User: The target is the DUF4375 domain-containing protein from Paenibacillus.

Target sequence: MIIKMQTDVYRSIAQDSLGWKMIEPIIERIKGKDPIEKSQVYAKLTEGQKALFMFFVFHKHTESIDEFYWFSSYFVGDLQAWQALKKGMRQFEDEGMLRLYDQVEALVESYNRKPDRSWREAIVADLEQNEELYGKVSHLYEAYKKQAPATLEHIHYYIQHNVEEFVELVT

Starting minibinder: MLTRRERRFERIKRRFRRLLRRLARAEAADDPPDPDLLALLRRVRKSRRDGSSDPAAFAVAYIFDEEEE

Modelled complex:
């Protein structure tokens, strides 16, 4: 599903904003829709658009340490979306973020995978109630914030070399 | 009292649980559900069974609805 954009508008987009600007119109189109309809729209996306979608859906929920933990745990065990997130990051070739994603996955698995292999849903107070978990999550969250600018650079590079996957430039 | 972020996370969890119940009810129904619902249900089950991520993409899109306005 390819969106049209004026060439001058495209060229004016800041390096750290290009990824968001390429996926934002698609997110706005599906907002409020039935989950089946959202799934059908997602299925029509290019592989580059899918990678952007997965990253930004996660990234927009990392503005605090609590959100970073909650949504990491939720993606890994509840939504089972973590591997799609990693697949997208492999497409953007951000090896630093991929390594970090592996560490986050291992951490939430260690705390929220029960002995019987069922998943424990994270609760809002988890970090408040477990100082060891808080410390480990804090370490990973600082690393995530440090890596994210490089991730945005990888995304920018990918889009510039694969523009046709994201947008039709018009005059 | 929960913060805005905590209430938002609780709403997202509640909406996803409702989706899973909707799919379970469709599976148990006497009448066959529509083909799109069946396809979605099969993808969700496959993902949960073998850890693949395919149906999780639509569930993640569901989360964005909780950010407005």

All structures and binding outcomes here are computed predictions, not measurements.

What does D36L+E68P do to the binder?

Advisor: Predicted binding stays about the same. In helix 2, L36 still rests against target I36 but cannot make the aspartate's hydrogen bond to Q40. In the tail, P68 gives up a salt bridge to target K31 while removing a negative charge near E28, changes that may offset each other. The starting design remains the incumbent.

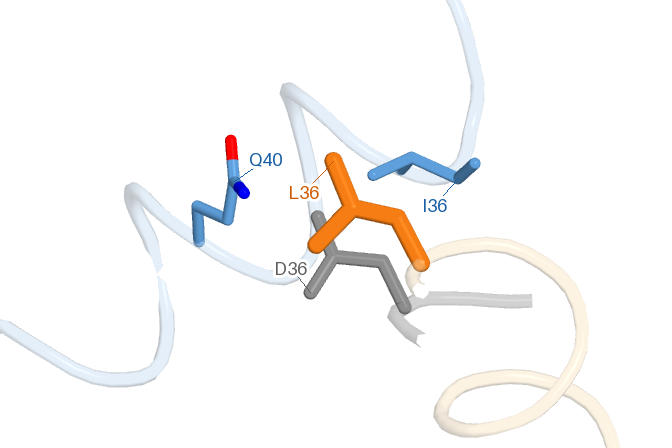
D36L beside target I36 and Q40, with the old side chain gray, the new one orange and target residues blue. Throughout, dashed lines are the polar contacts of just the one model drawn; a bond that most other predictions lack is treated as absent in the text.

User: What about S53P+F64W, both in helix 3?

Advisor: The pair is predicted to leave binding largely unchanged and is not kept. F64 touches target I27, V57 and K60, and the larger tryptophan adds W20, K31, F56 and H61. Proline lacks the hydroxyl of S53 and loses its hydrogen bonds to the target backbone at Q80, Q83 and A84. A gain could be masking a loss.

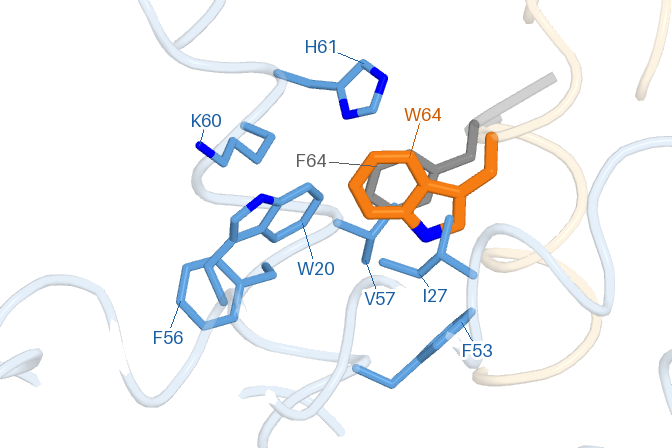
F64W among target W20, I27, F53, F56, V57, K60 and H61.

User: And F9L+D65A?

Advisor: This is predicted to weaken binding sharply, leaving no reliable bound arrangement. In the incumbent, F9 in helix 1 lies against target W70, F71 and Y74. D65 in helix 3 pairs with target K38 and hydrogen-bonds to the G32 backbone, neither of which alanine's side chain can do. The design cannot show which edit is responsible.

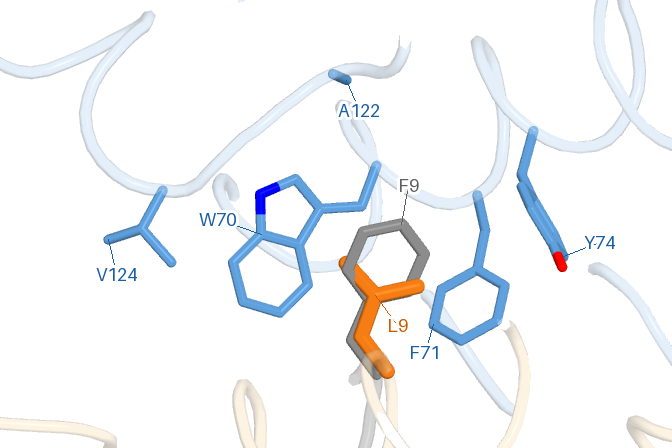
F9L near target W70, F71, Y74, A122 and V124.

User: How does L37E+S53D fare?

Advisor: It has little predicted effect on binding, so the incumbent stays. In helix 2, E37 touches target I36 just as the leucine does. D53 trades the serine's hydrogen bonds for a salt bridge to target K87, plausibly an even exchange.

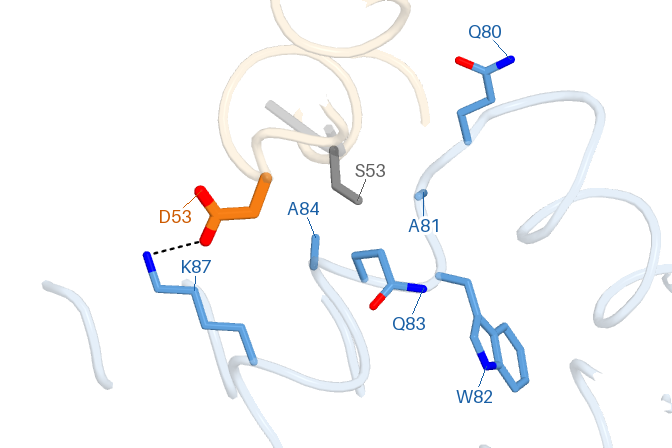
S53D beside target Q80 through A84 and K87.

User: What happens with L40F+V60T?

Advisor: Binding is predicted to hold roughly level, and neither edit is adopted. F40 in helix 2 contacts target P35 and S39 instead of I36. In helix 3, V60 sits against target V57 and F75, whereas the more polar threonine only grazes F53 and L79. The phenylalanine may compensate for that looser fit.

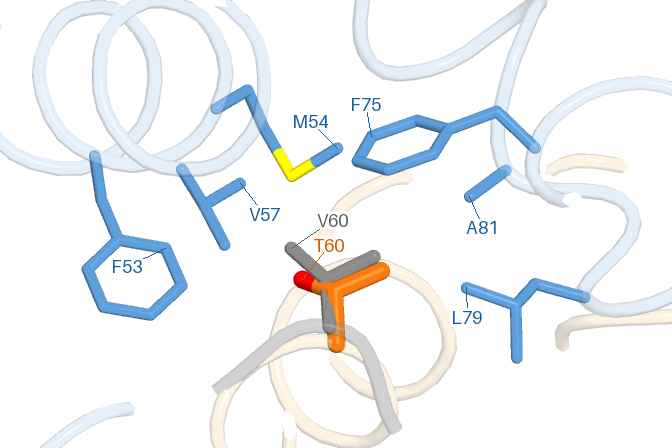
V60T among target F53, M54, V57, F75, L79 and A81.

User: What about R5N+R48Y+Y62K+D65W?

Advisor: Together they are predicted to weaken binding greatly, and the binder's placement becomes uncertain. They alter all three helices: R5 pairs with target E67, R48 hydrogen-bonds to D78 and Q80, Y62 rests on P35, and D65 pairs with K38. This second collapse involving D65 suggests that the aspartate matters, though other edits accompany it both times.

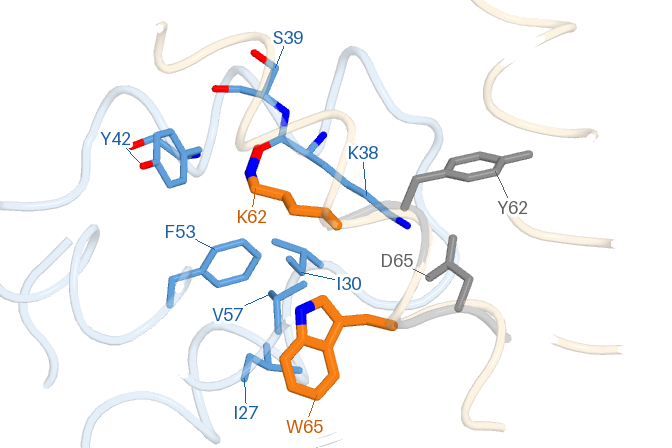
D65W and Y62K near target I27, I30, K38, S39, Y42, F53 and V57.

User: And I63G+E68Y?

Advisor: The prediction is for essentially unchanged binding, so the incumbent stands. Glycine gives up the contacts I63 makes from helix 3 with target H61 and F71, and Y68 loses the salt bridge to K31. Elsewhere, binder F58 picks up target F53 and M54, and binder A61 picks up L79, so a shift in fit may absorb the losses.

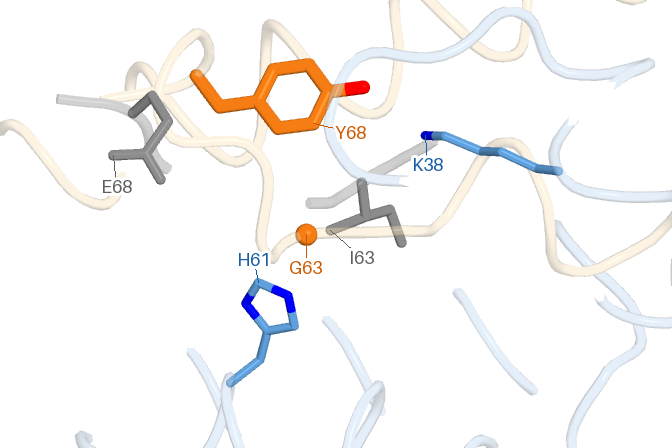
E68Y and I63G near target K38 and H61, with the old binder overlaid on the new pose.

User: What does F9Y+E67Q do?

Advisor: It is predicted to weaken binding severely, with no dependable placement on the target. Binder E67, in the tail, only brushes target K60 and H61, making position 9 the likelier cause. The added hydroxyl may fit poorly against target W70, F71 and Y74, although the edit is not tested alone.

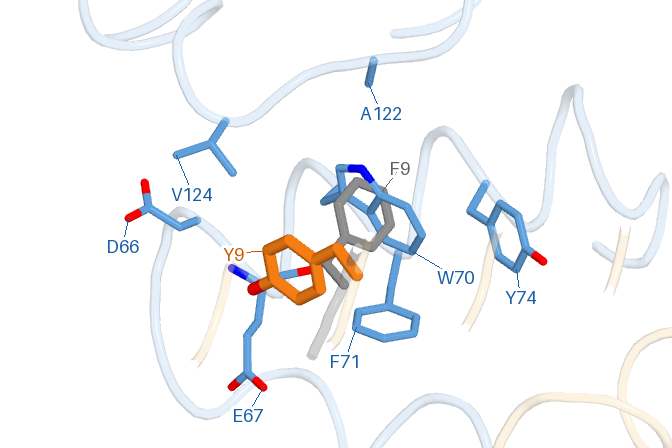
F9Y near target D66, E67, W70, F71, Y74, A122 and V124.

User: How about A61L+F64H?

Advisor: Predicted binding hardly moves, and the pair is set aside. L61 keeps the alanine's contact with target F53 and extends to I30 and K38. The smaller, more polar H64 keeps target I27 but loses V57 and K60. One position in helix 3 may recover what the other surrenders.

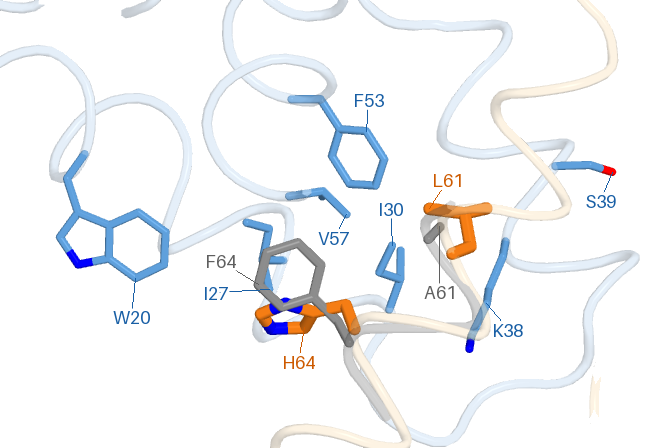
F64H and A61L among target W20, I27, I30, K38, S39, F53 and V57.

User: And L2M+R8E+F9I+Y62F?

Advisor: These are predicted to weaken binding drastically, and no trustworthy complex emerges. Binder L2 only skims target V124, and Y62F retains the ring that rests on P35. R8E reverses the charge of a residue hydrogen-bonded to target H61, while F9I puts a branched side chain against W70 and F71. Those two look more disruptive, but their effects cannot be separated.

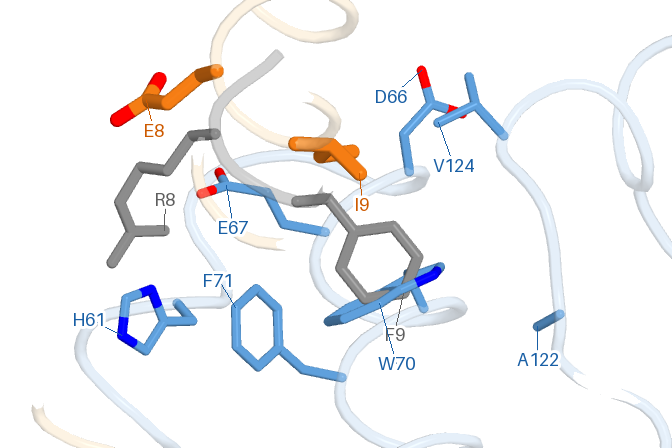
F9I and R8E near target H61, D66, E67, W70, F71, A122 and V124.

User: What comes of R5N+E10M+K13Y+I63M?

Advisor: The set is predicted to weaken binding heavily, leaving the binding mode unresolved. Helix 1 loses the charges behind two salt bridges, R5 to target E67 and K13 to target E121, which is a plausible cause. The contacts of E10 with target V124 and of I63 with H61 and F71 could also be disturbed.

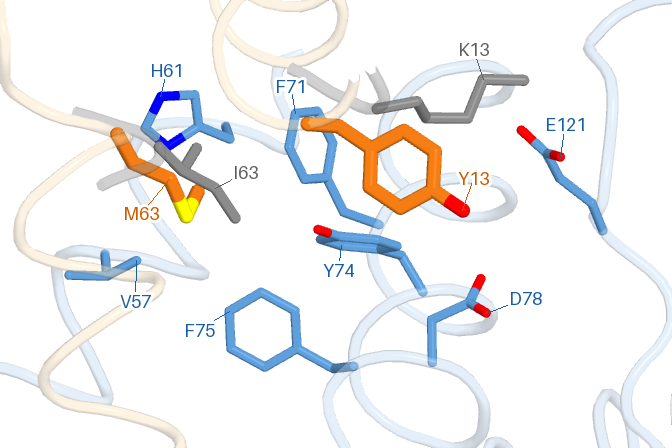
I63M and K13Y near target V57, H61, F71, Y74, F75, D78 and E121.

User: What about P55A+A57F in helix 3?

Advisor: This design is predicted to strengthen binding and becomes the incumbent. A57 touches only target Y42, while phenylalanine also reaches F53, adding a ring to an aromatic patch. Position 55 has no persistent contact either way, though replacing proline may steady the helix. Binder V60 gains target M54, while binder L19, R22 and L37 lose their contacts around D34 to I36.

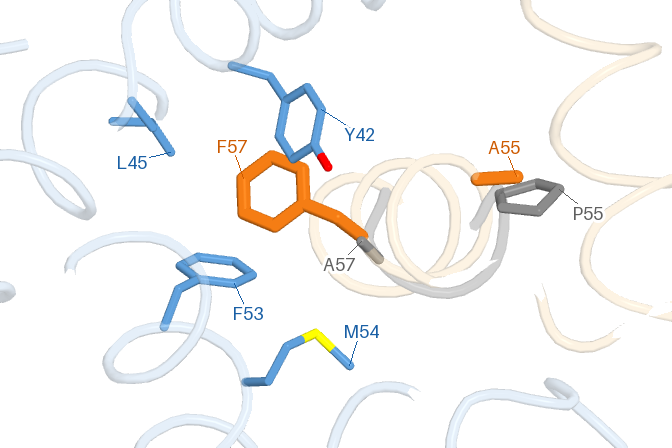
A57F and P55A near target Y42, L45, F53 and M54.

User: How does K13N+R49Q compare with that?

Advisor: It is predicted to weaken binding, so both edits are dropped. N13 still touches target Y74, but the short, neutral side chain loses the salt bridge to E121 and the hydrogen bond to the A122 backbone. Neighboring helix 1 contacts also rearrange. Position 49 in helix 2 goes from no lasting contact to grazing target Q80, so losing the lysine is the likelier cause.

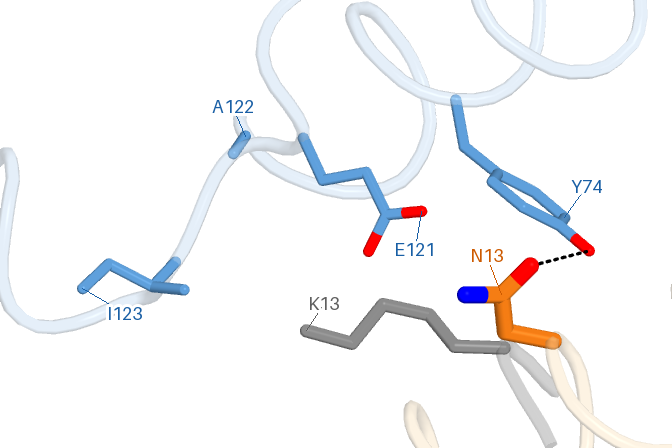
K13N beside target Y74, E121, A122 and I123.

User: And A59F+F64W?

Advisor: The pair is predicted to strengthen binding and is carried forward. In the incumbent, F64 touches target V57, H61, F71 and F75. Tryptophan keeps the first two and exchanges the others for W20, I27, F53, F56 and K60, apparently filling a largely hydrophobic pocket. F59 just reaches target L79, where alanine has no regular contact. F64W brings no net gain alongside S53P, so its partner edit or the updated helix may matter.

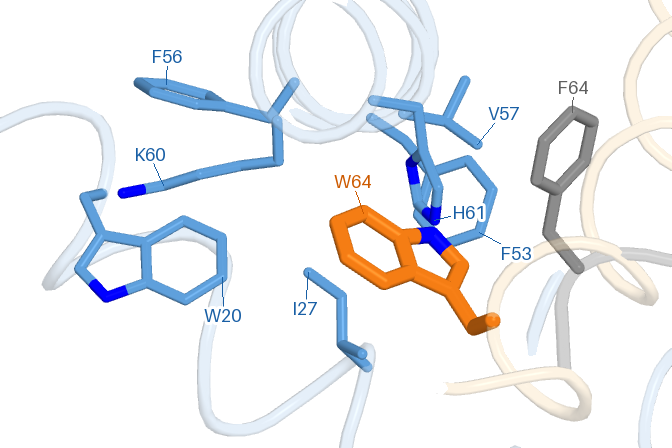
F64W surrounded by target W20, I27, F53, F56, V57, K60 and H61.

User: What does F9L+L40V+R48Y+S52D do?

Advisor: It is predicted to strengthen binding, making this the new incumbent. Y48 keeps the arginine's hydrogen bond to the target D78 backbone, adds packing against L79 and Q80, and hydrogen-bonds to Q80 through its own backbone. V40 retains only target S39, and D52, in a loop, grazes Q80. L9 holds target W70 and F71 but releases Y74, while binder I12 and K13 gain W70.

No single edit can take the credit. Still, F9L and R48Y both appear in earlier collapses, each alongside an edit to D65, which adds to the suspicion that the aspartate is needed.

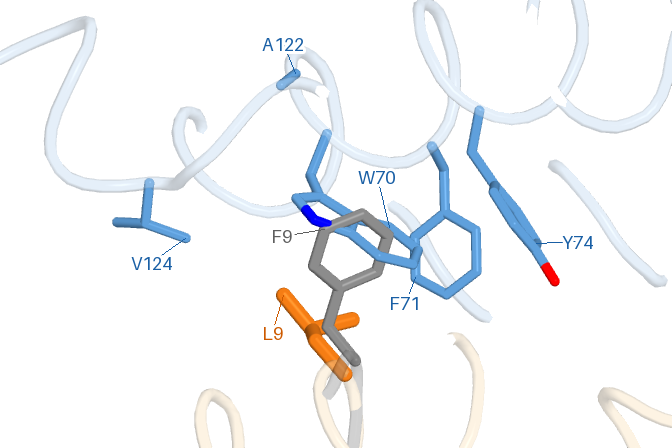
F9L beside target W70, F71, Y74, A122 and V124.

User: What about R5F+F59Y?

Advisor: They are predicted to weaken binding substantially, and the incumbent stays. F5 touches target D66, E67 and V124 but loses the salt bridge to E67, leaving a hydrophobic ring beside two acids. Y59 makes less contact with target L79 than F59 does in the incumbent. Binder I12, K13 and F16 each lose a contact too, suggesting that helix 1 shifts.

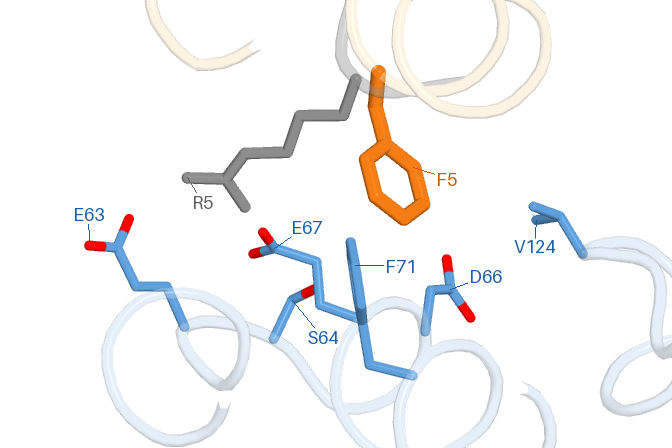
R5F near target E63, S64, D66, E67, F71 and V124.

User: Which design is best overall?

Advisor: It is the incumbent carrying F9L+L40V+R48Y+S52D+P55A+A57F+A59F+F64W, which is predicted to bind far more strongly than the start and has a confidently modelled interface.

Its sequence: MLTRRERRLERIKRRFRRLLRRLARAEAADDPPDPDLLAVLRRVRKSYRDGDSDAAFFFVAYIWDEEEE

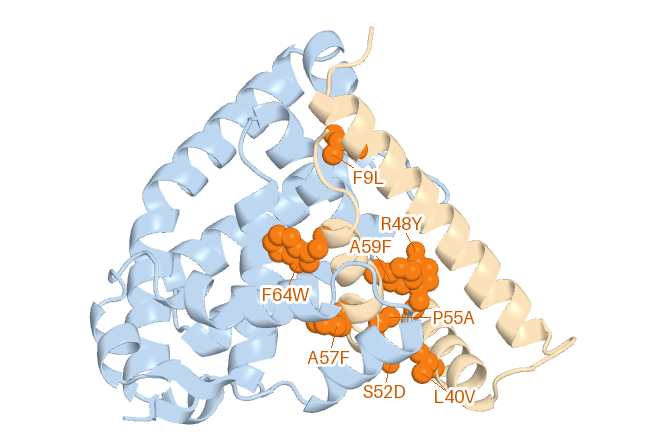
The whole final complex, with the target pale blue, the binder pale orange and side chains that differ from the start as orange spheres.

User: What does this target want from a binder?

Advisor: The predictions favor a hydrophobic face on helix 3, with F57 against target Y42, L45 and F53, F59 on L79, and W64 in the pocket lined by W20, I27, F56 and V57. Binder V60 and I63 lie between them, though designs altering those two hold level. In helix 1, nonpolar L9, I12 and F16 cover target W70, F71, Y74 and L79, while Y48 from helix 2 meets target D78 to Q80.

Around that core they favor complementary charges: binder R5 with target E67, K13 with E121, and D65 with K38. Every design replacing one of these three is predicted to weaken binding, so such edits are best avoided, as are tyrosine or isoleucine at position 9 and a charge reversal at 8. Binder positions 36, 37, 53 and 68 appear more tolerant. Because every design combines edits, these preferences remain inferences.